Redesigning a Minibinder Against an Actinomyces Lrp/AsnC Family Regulator

The target is an Lrp/AsnC family transcriptional regulator from Actinomyces, or possibly one domain of it. Proteins of this family bind DNA and control gene expression. The binder is a minibinder of 86 residues. Every structure and every outcome described here is computed, not measured in an experiment, so whether any of these designs really binds is unknown.

Target sequence: MATREHAPDPDPIDTRIVRTMMADGRATLSVLAAATGLSVSAVQARLQRLEKRGVITGYRATVDWEAIDLPVSAFVAVILQDYSHQEQLPELLRNVDGVVSCYSIAGAPSYLLRVRTASLSALEDLINTIHRVAPVSTETTMVLRAYFEDEPPVAGD

Starting binder sequence: GDRLIFYAEDPARGASIKIVADAVKKNGHYVYEIYMEPRGRAENVLELAKRMKREVERLAKGSYGLFYEIAQSAIELLEELIRRLS

The predicted pose of the binder on its target:
Amino acid sequence: MATREHAPDPDPIDTRIVRTMMADGRATLSVLAAATGLSVSAVQARLQRLEKRGVITGYRATVDWEAIDLPVSAFVAVILQDYSHQEQLPELLRNVDGVVSCYSIAGAPSYLLRVRTASLSALEDLINTIHRVAPVSTETTMVLRAYFEDEPPVAGD
Amino acid sequence: GDRLIFYAEDPARGASIKIVADAVKKNGHYVYEIYMEPRGRAENVLELAKRMKREVERLAKGSYGLFYEIAQSAIELLEELIRRLS
């Protein structure tokens, strides 16, 4: 196939709904209606469609990790020593307590993990668990301070 | 092998400190080598080292094991650096 048509740009009203929900996941239908100029029923229908289609994939609280006793944060680069485990590894890592994100990345490491644990001792246990699920080496970079995380992007041009 | 990295940077003052520990298993026991790479003007590296030491102490609080021993070694390197630059 030499040419493919791209999907049209997102509806500006749907974009405004999504950005409002990204900034405040507890925004009411009334707030969304005011932000879009739609009726409450119209905005409700749009929001439900965005959720059904997977544009909005879910809602969760954001937390102060120290307040819930998970103050240790790190990025763990996982380097496979044997590619026979490459396809299975993300699901195995999903089951390791403390692994909160797993990315396939370009470059020498096969995966990059974000991890959150109660202590350095617990982080060491997590690394040992990773070794038990696959023959890997790891490079762990400790997060000493987080300035901000997972904020919605600022509006572009 | 396993590598543990502690990194601190003050971009506004052009200072950074990187501490790397490489752990390998030899004869059923872990052995690690640790080194530190400070960069920048001495006065800025000194202040960064003091901050970094507090941050690593916080991470190591109440811990044990190999990663704890590595963190304690990192603290000792930072203390030596602070003494040299003071």

The starting design uses three parts of its surface. Its first strand lies along the target strand that runs through Thr138, Thr140 and Met142. Gly1, Arg3 and Ile5 of the binder make backbone hydrogen bonds there, while the side chains of Leu4 and Phe6 pack on Met142. Arg3 also forms a salt bridge with the target's Glu139, and Asp2 hydrogen-bonds to His131 and Thr138. The binder's first helix covers the loop at Leu144 and Arg145. Met52 and Glu55 pack on Leu144, Glu55 pairs with Arg145, Arg51 sits near that same arginine, and Leu59 reaches Val72, Leu120 and Met142. Finally, a loop and the start of the second helix, from Ser63 to Phe67, meet the target helix that carries Leu120, Ser121, Leu123, Glu124 and Ile127.

Below, "the parent sequence" means the best design so far. Each trial edits it, and the edits are carried forward only if the prediction improves.

1. The first trial combines L66Q and F67Y, at the start of the binder's second helix. The result is a predicted gain, and both edits join the parent sequence. Residue 66 contributes a backbone hydrogen bond to the target's Glu124 before and after. Residue 67 still packs on Leu123, Glu124 and Ile127 and keeps its own backbone bond to Glu124. Asp2, at the other end of the interface, loses its contacts with His131. The listed contacts therefore don't account for the gain. One inference is that tyrosine suits this spot because it keeps the aromatic ring and adds a polar hydroxyl.

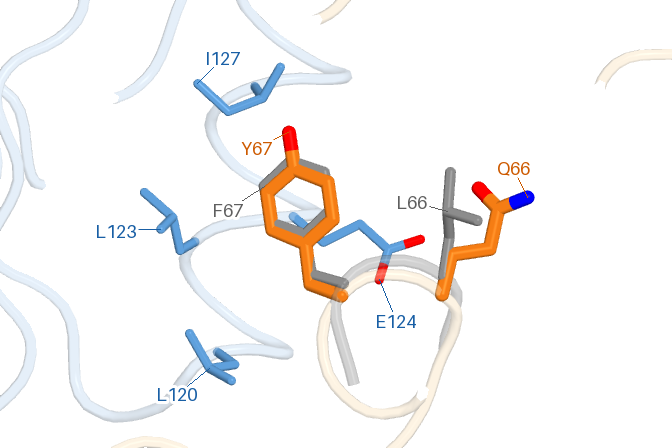
Close-up of L66Q and F67Y near the target's Leu120, Leu123, Glu124 and Ile127, with the old side chains in gray, the new ones in orange and the target's residues in blue. Here and below, any dashes link polar atoms that lie close in one sampled model; a bond that most other predictions lack is treated as absent in the text.

2. The next trial places lysine at the same two positions, Q66K and Y67K. Predicted affinity falls, and the parent sequence stands. Both backbone bonds to the target's Glu124 survive, and Lys67 still lies against Leu123, Glu124 and Ile127, so the contacts alone don't explain the loss. A likely factor is that lysine has no aromatic ring to set against the leucine and isoleucine, though the two edits are not separated here.

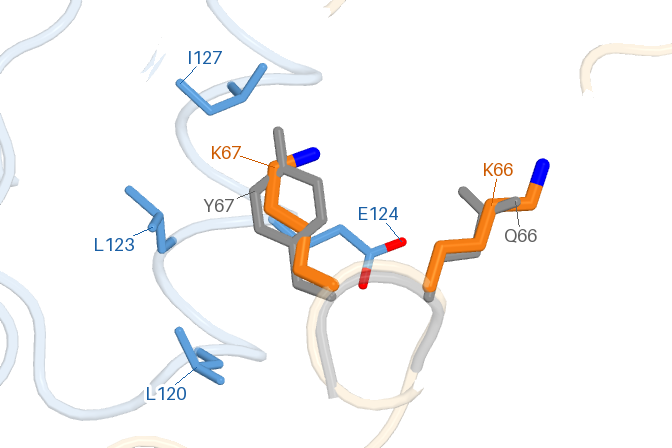
Close-up of Q66K and Y67K near the target's Leu120, Leu123, Glu124 and Ile127.

3. Trial 3 is a single edit in the first strand, R3S. Predicted affinity is essentially unchanged, and the parent sequence is kept. Arg3 packs on the target's Glu139 and forms a salt bridge with it, and Ser3 does neither. What remains is the backbone pairing with Thr138 and Thr140. The inference is that this pairing matters more at position 3 than the charged side chain does.

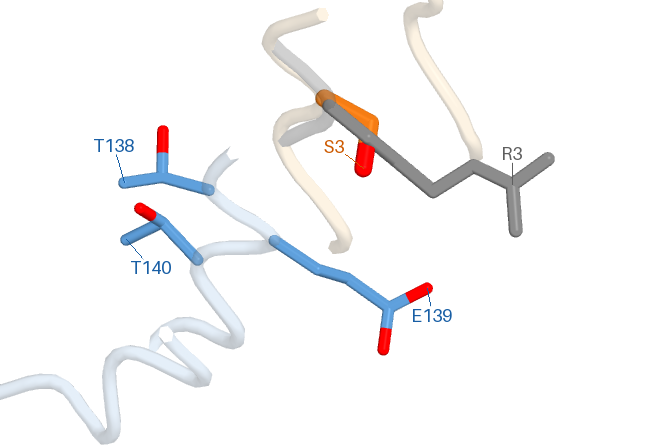
Close-up of R3S near the target's Thr138, Glu139 and Thr140.

4. Four edits come together in trial 4: G1A, L4F and A8F in the first strand, and E55D in the first helix. The outcome is a predicted loss, so none of them is carried forward. Ala1 and Phe4 keep the contacts of the residues they replace, and Phe8 gains packing on the target's Leu144, as does the neighboring Phe6. Asp55 still pairs with Arg145 but no longer packs on Leu144, probably because its side chain is shorter than glutamate's. Leu59 also loses Met142. Which edit is responsible can't be told from this combination.

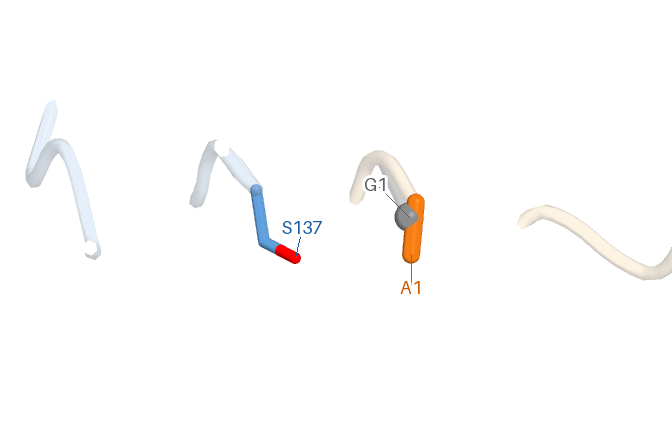
Close-up of G1A near the target's Ser137.

5. In trial 5, Y64V and Y67R change the loop and the second helix. Predicted affinity falls sharply, and the parent sequence stays as it is. Tyr64 packs on the target's Ser121, whereas Val64 only grazes Ser121 and Glu124. Arg67 still rests on Leu123, Glu124 and Ile127, but its backbone bond to Glu124 is gone, and so is Ser63's hydrogen bond to Ser121. Both edits replace an aromatic ring, which may be the common cause, but their shares can't be divided.

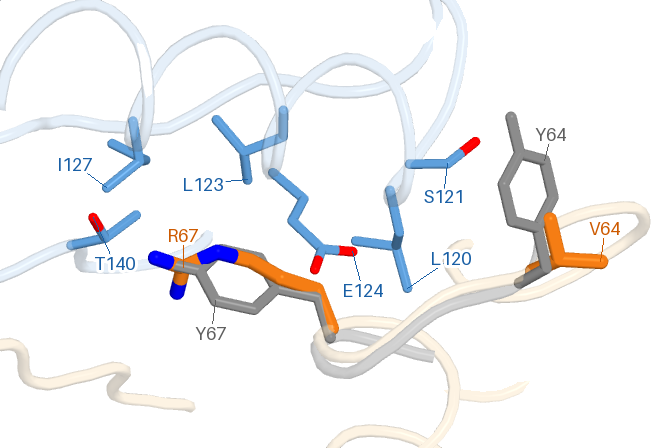
Close-up of Y64V and Y67R near the target's Leu120, Ser121, Leu123, Glu124, Ile127 and Thr140.

6. Trial 6 turns to the first helix with one edit, R51F. It brings a predicted gain, and Phe51 becomes part of the parent sequence. Arg51 sits close to the target's Arg145, positive charge facing positive charge. Phe51 makes only light contact with Leu144, Arg145 and Tyr147, and Met52 gives up its packing on Leu144. Since little new contact appears, the gain is best read as relief from that like-charge repulsion, which is an inference.

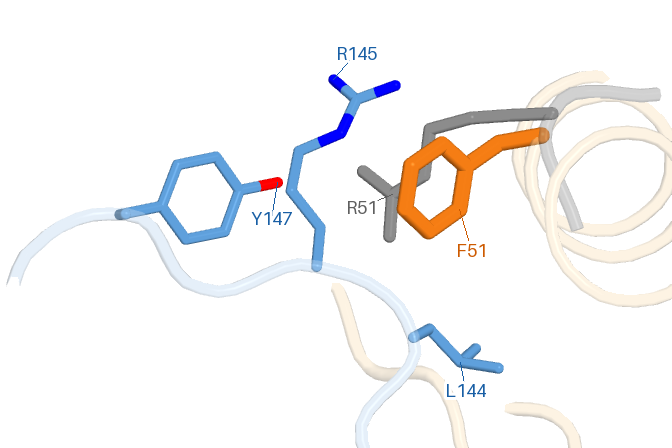
Close-up of R51F near the target's Leu144, Arg145 and Tyr147.

7. Trial 7 repeats R3S, now in the parent sequence that carries Phe51. Once more there is no real change in predicted affinity, and Arg3 is retained. The contacts tell the same story as before: the salt bridge and packing with the target's Glu139 disappear, while the backbone bonds to Thr138 and Thr140 hold. The salt bridge again seems to add little to the prediction.

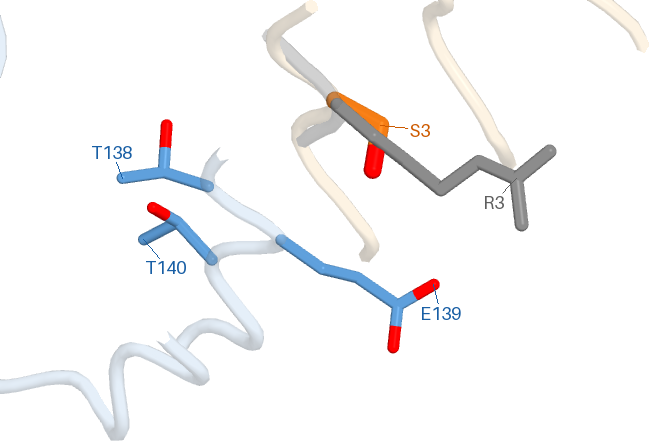
Close-up of R3S near the target's Thr138, Glu139 and Thr140, in the later parent sequence.

8. Trial 8 joins R3D and F6I in the first strand with F51Y and E55L in the first helix. A large predicted loss follows, and the parent sequence is unchanged. Some contacts improve: Ile6 and Met52 pack on the target's Leu144, and Tyr51 hydrogen-bonds to Arg145. Against that, Leu55 can't keep the salt bridge with Arg145, and backbone bonds from Gly1 to Ser137 and from Tyr64 to Ser121 are lost. Asp3 also sets a negative charge beside Glu139, a plausible contributor, though the four edits can't be told apart.

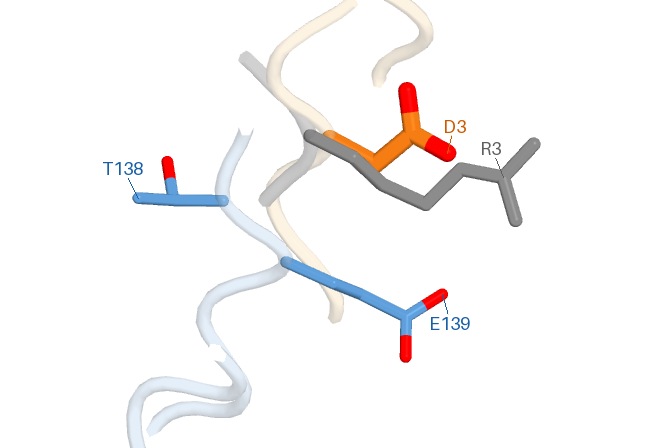
Close-up of R3D near the target's Thr138 and Glu139.

9. Two arginines enter in trial 9, F6R in the first strand and Y67R in the second helix. Predicted affinity drops steeply, and neither edit is kept. In the parent sequence, Phe6 packs on the target's Met142 and Tyr67 on Leu120, Leu123, Glu124 and Ile127. For the variant, the model can't settle on a reliable placement, so there are no new contacts to compare. The inference is that two charged side chains are poor replacements for two rings on this largely nonpolar surface.

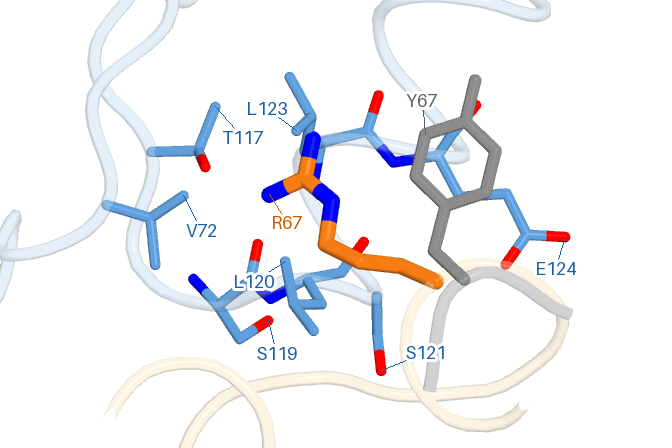
Close-up of Y67R, laid onto the earlier design's pose, near the target's Val72, Thr117, Ser119, Leu120, Ser121, Leu123 and Glu124.

10. Trial 10 pairs R3L with I5H, two positions apart on the first strand. The result is a predicted loss, and the parent sequence remains. Leu3 keeps its packing on the target's Glu139 but not the salt bridge. His5 holds the backbone bonds to Thr140 and Met142 while its side chain shifts from Glu139 to Thr141. Backbone bonds from Gly1 to Ser137 and from Tyr64 to Ser121 also vanish. Histidine's greater polarity may count against it, but this pair doesn't show which edit matters.

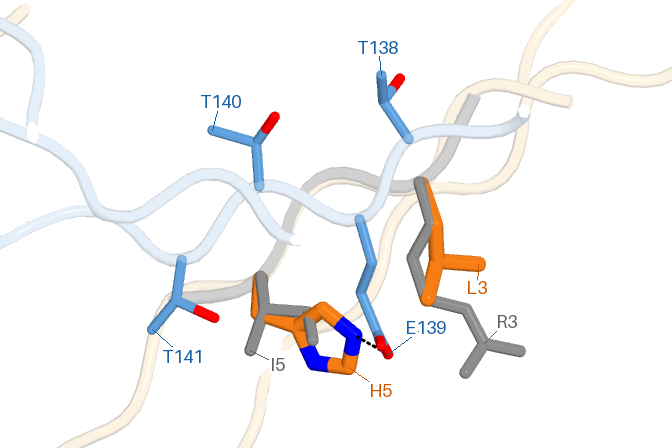
Close-up of R3L and I5H near the target's Thr138, Glu139, Thr140 and Thr141.

11. Methionine goes in at two places in trial 11, A8M and Y67M. Predicted affinity falls by a wide margin, and both edits are dropped. Met8 gains packing on the target's Leu144. Met67 keeps Leu123, Glu124, Ile127 and the backbone bond to Glu124, but loses Leu120. Farther away, Gly1 loses its backbone bonds to Ser137 and Thr138, and Glu55 loses its salt bridge with Arg145. Methionine is nonpolar and fairly large but has no ring, which may be what position 67 misses. The edit at position 8 leaves that uncertain.

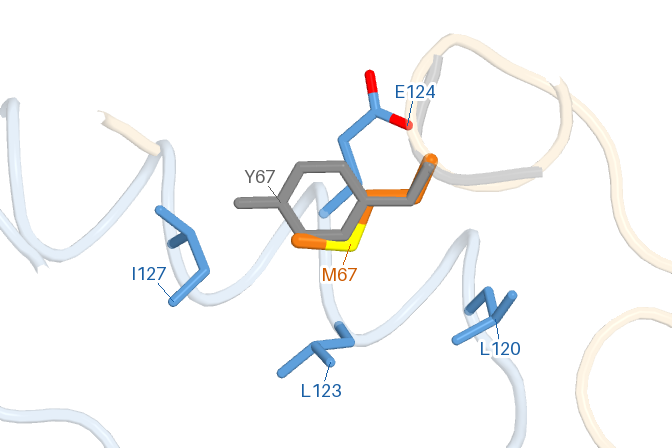
Close-up of Y67M near the target's Leu120, Leu123, Glu124 and Ile127.

12. Trial 12 edits the first strand and the second helix together, with I5Q and Q66V. It gives a predicted loss, and the parent sequence holds. Gln5 keeps the backbone bonds to the target's Thr140 and Met142 and gains a hydrogen bond and packing at Thr141, but gives up Ile5's packing on Glu139. Val66 retains the backbone bond to Glu124. A polar side chain may simply suit position 5 less than isoleucine does, though Q66V could share the blame.

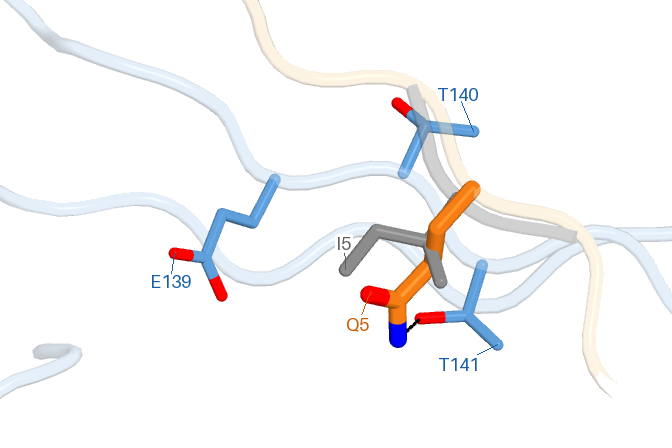
Close-up of I5Q near the target's Glu139, Thr140 and Thr141.

13. In trial 13, I5H is tested alone. Predicted affinity falls, and Ile5 stays. The backbone bonds to the target's Thr140 and Met142 are intact, so the difference lies in the side chain, which leaves Glu139 and packs on Thr141 instead. With no other edit present, the loss belongs to this substitution, and the likely reason is that histidine is more polar than isoleucine.

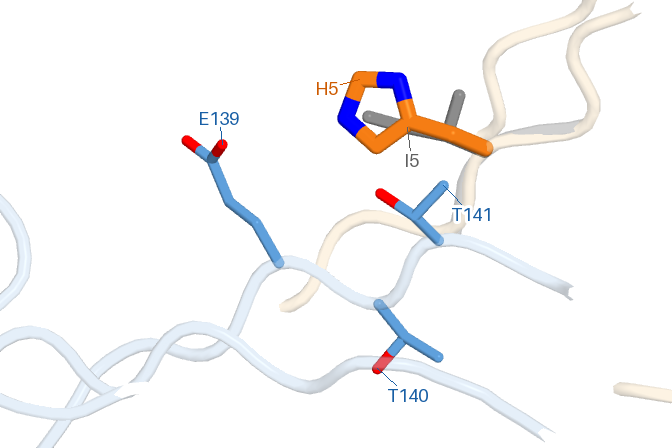
Close-up of I5H near the target's Glu139, Thr140 and Thr141.

14. Trial 14 is Y64F, in the loop before the second helix. The prediction barely moves, and Tyr64 is retained. Phe64 still packs on the target's Ser121, although the backbone hydrogen bond to that serine is no longer seen. Since phenylalanine differs from tyrosine only in lacking the hydroxyl, that group probably contributes little here.

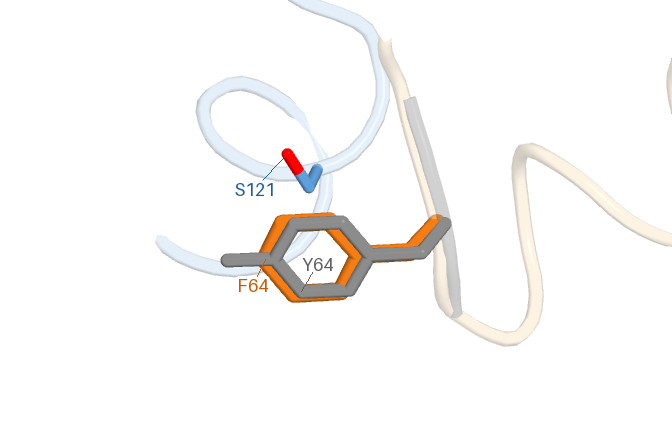
Close-up of Y64F near the target's Ser121.

15. Trial 15 brings four edits: Y7V in the first strand, H29E, Y35R in the third strand, and E76R in the second helix. There is a predicted gain, and all four are carried forward. Only position 7 is near the target, where Tyr7 brushes Leu144 and Val7 brushes Thr141 as well. The other three positions have no lasting contact with the target in either version. The contacts don't explain the improvement, and the credit can't be assigned to any one edit.

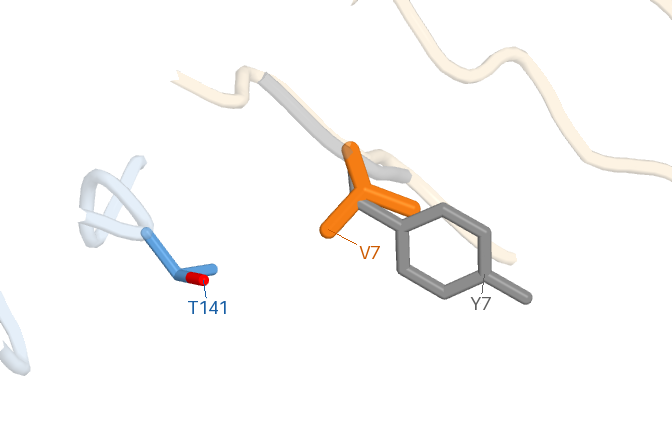
Close-up of Y7V near the target's Thr141.

16. F6V, L59F, A60L and S63Q make up trial 16, spanning the first strand, the first helix and the loop after it. The outcome is a predicted loss, and the parent sequence is kept. Several contacts grow: Val6 adds the target's Leu144, Phe59 adds Leu120 and Met142, and Arg58 forms a salt bridge with Glu66. Gln63 keeps its bonds to the backbone of Leu120 and Ser121 but loses the one to Ser121's side chain. Tyr64 no longer packs on Ser121, and Gly1 loses its bond to Ser137. The mixed contacts don't settle the cause.

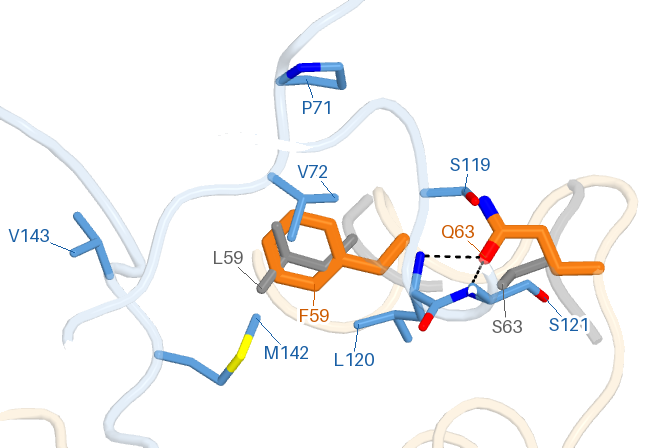
Close-up of L59F and S63Q near the target's Pro71, Val72, Ser119, Leu120, Ser121, Met142 and Val143.

17. Trial 17 pairs R54K in the first helix with G65I in the loop. A large predicted loss results, and neither edit is adopted. Residue 54 stays clear of the target in both versions. Gly65 just touches the target's Glu124, while Ile65 packs on Leu120, Ser121 and Glu124. At the same time, Ser63 loses all its hydrogen bonds to Leu120 and Ser121. A bulky side chain in place of glycine may crowd this tight contact, an inference that the pairing with R54K leaves open.

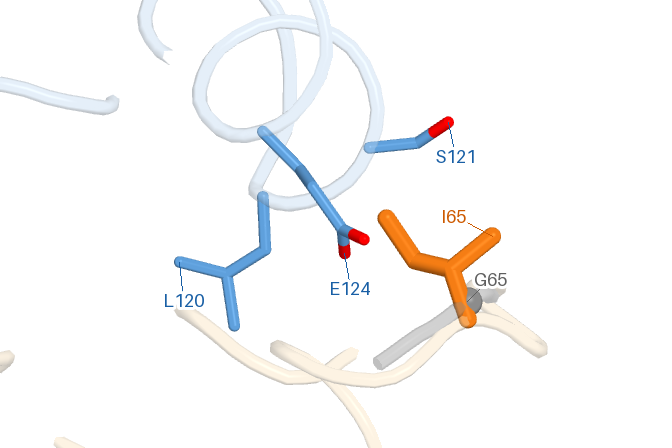
Close-up of G65I near the target's Leu120, Ser121 and Glu124.

The best design overall is the parent sequence as it stands after trial 15. It carries Y7V, H29E, Y35R, R51F, L66Q, F67Y and E76R, and it shows a large predicted gain over the starting design.

Final binder sequence: GDRLIFVAEDPARGASIKIVADAVKKNGEYVYEIRMEPRGRAENVLELAKFMKREVERLAKGSYGQYYEIAQSAIRLLEELIRRLS

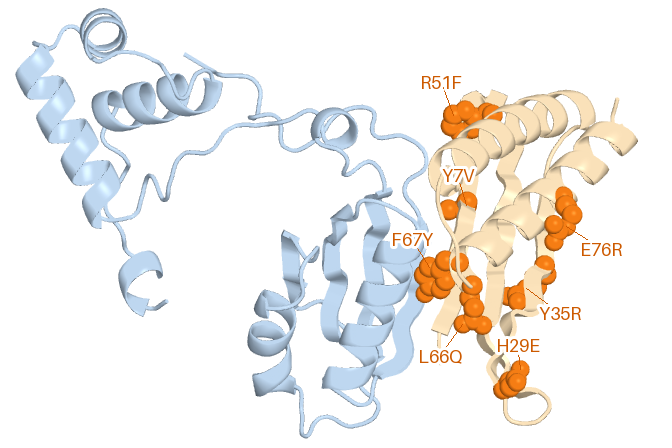
The whole final complex, with the target in pale blue, the binder in pale orange and the side chains that differ from the start shown as orange spheres.

What this target wants, as far as the predictions go, is a binder that holds three places at once. Along the target strand from Thr138 to Met142, they favor a first strand that keeps its backbone pairing. Position 5 should stay isoleucine: histidine alone costs predicted affinity, and glutamine does no better in a pair. Position 3 is tolerant, since serine matches arginine twice, but aspartate beside Glu139 looks unwise. Phe6 is worth keeping on Met142, because isoleucine, arginine and valine all appear only in combinations that lose.

At the loop of Leu144 and Arg145, the predictions favor an uncharged aromatic at position 51 over a positive charge facing Arg145. Glu55, which both packs on Leu144 and pairs with Arg145, is a sensible residue to retain, although its replacements were never tested alone.

At the helix running from Leu120 to Ile127, position 67 appears to need an aromatic ring, best as tyrosine. Lysine, arginine and methionine all accompany losses there, though always with a second edit. Position 64 accepts tyrosine or phenylalanine equally. Small residues at 63 and 65, serine and glycine, seem the safer choice, again with doubt because their edits came in groups.

Extra contact is not a reliable guide: several variants gain packing on Leu144 and still fall in predicted affinity. Edits away from the interface can accompany a gain too, as trial 15 shows, for reasons the contacts don't reveal.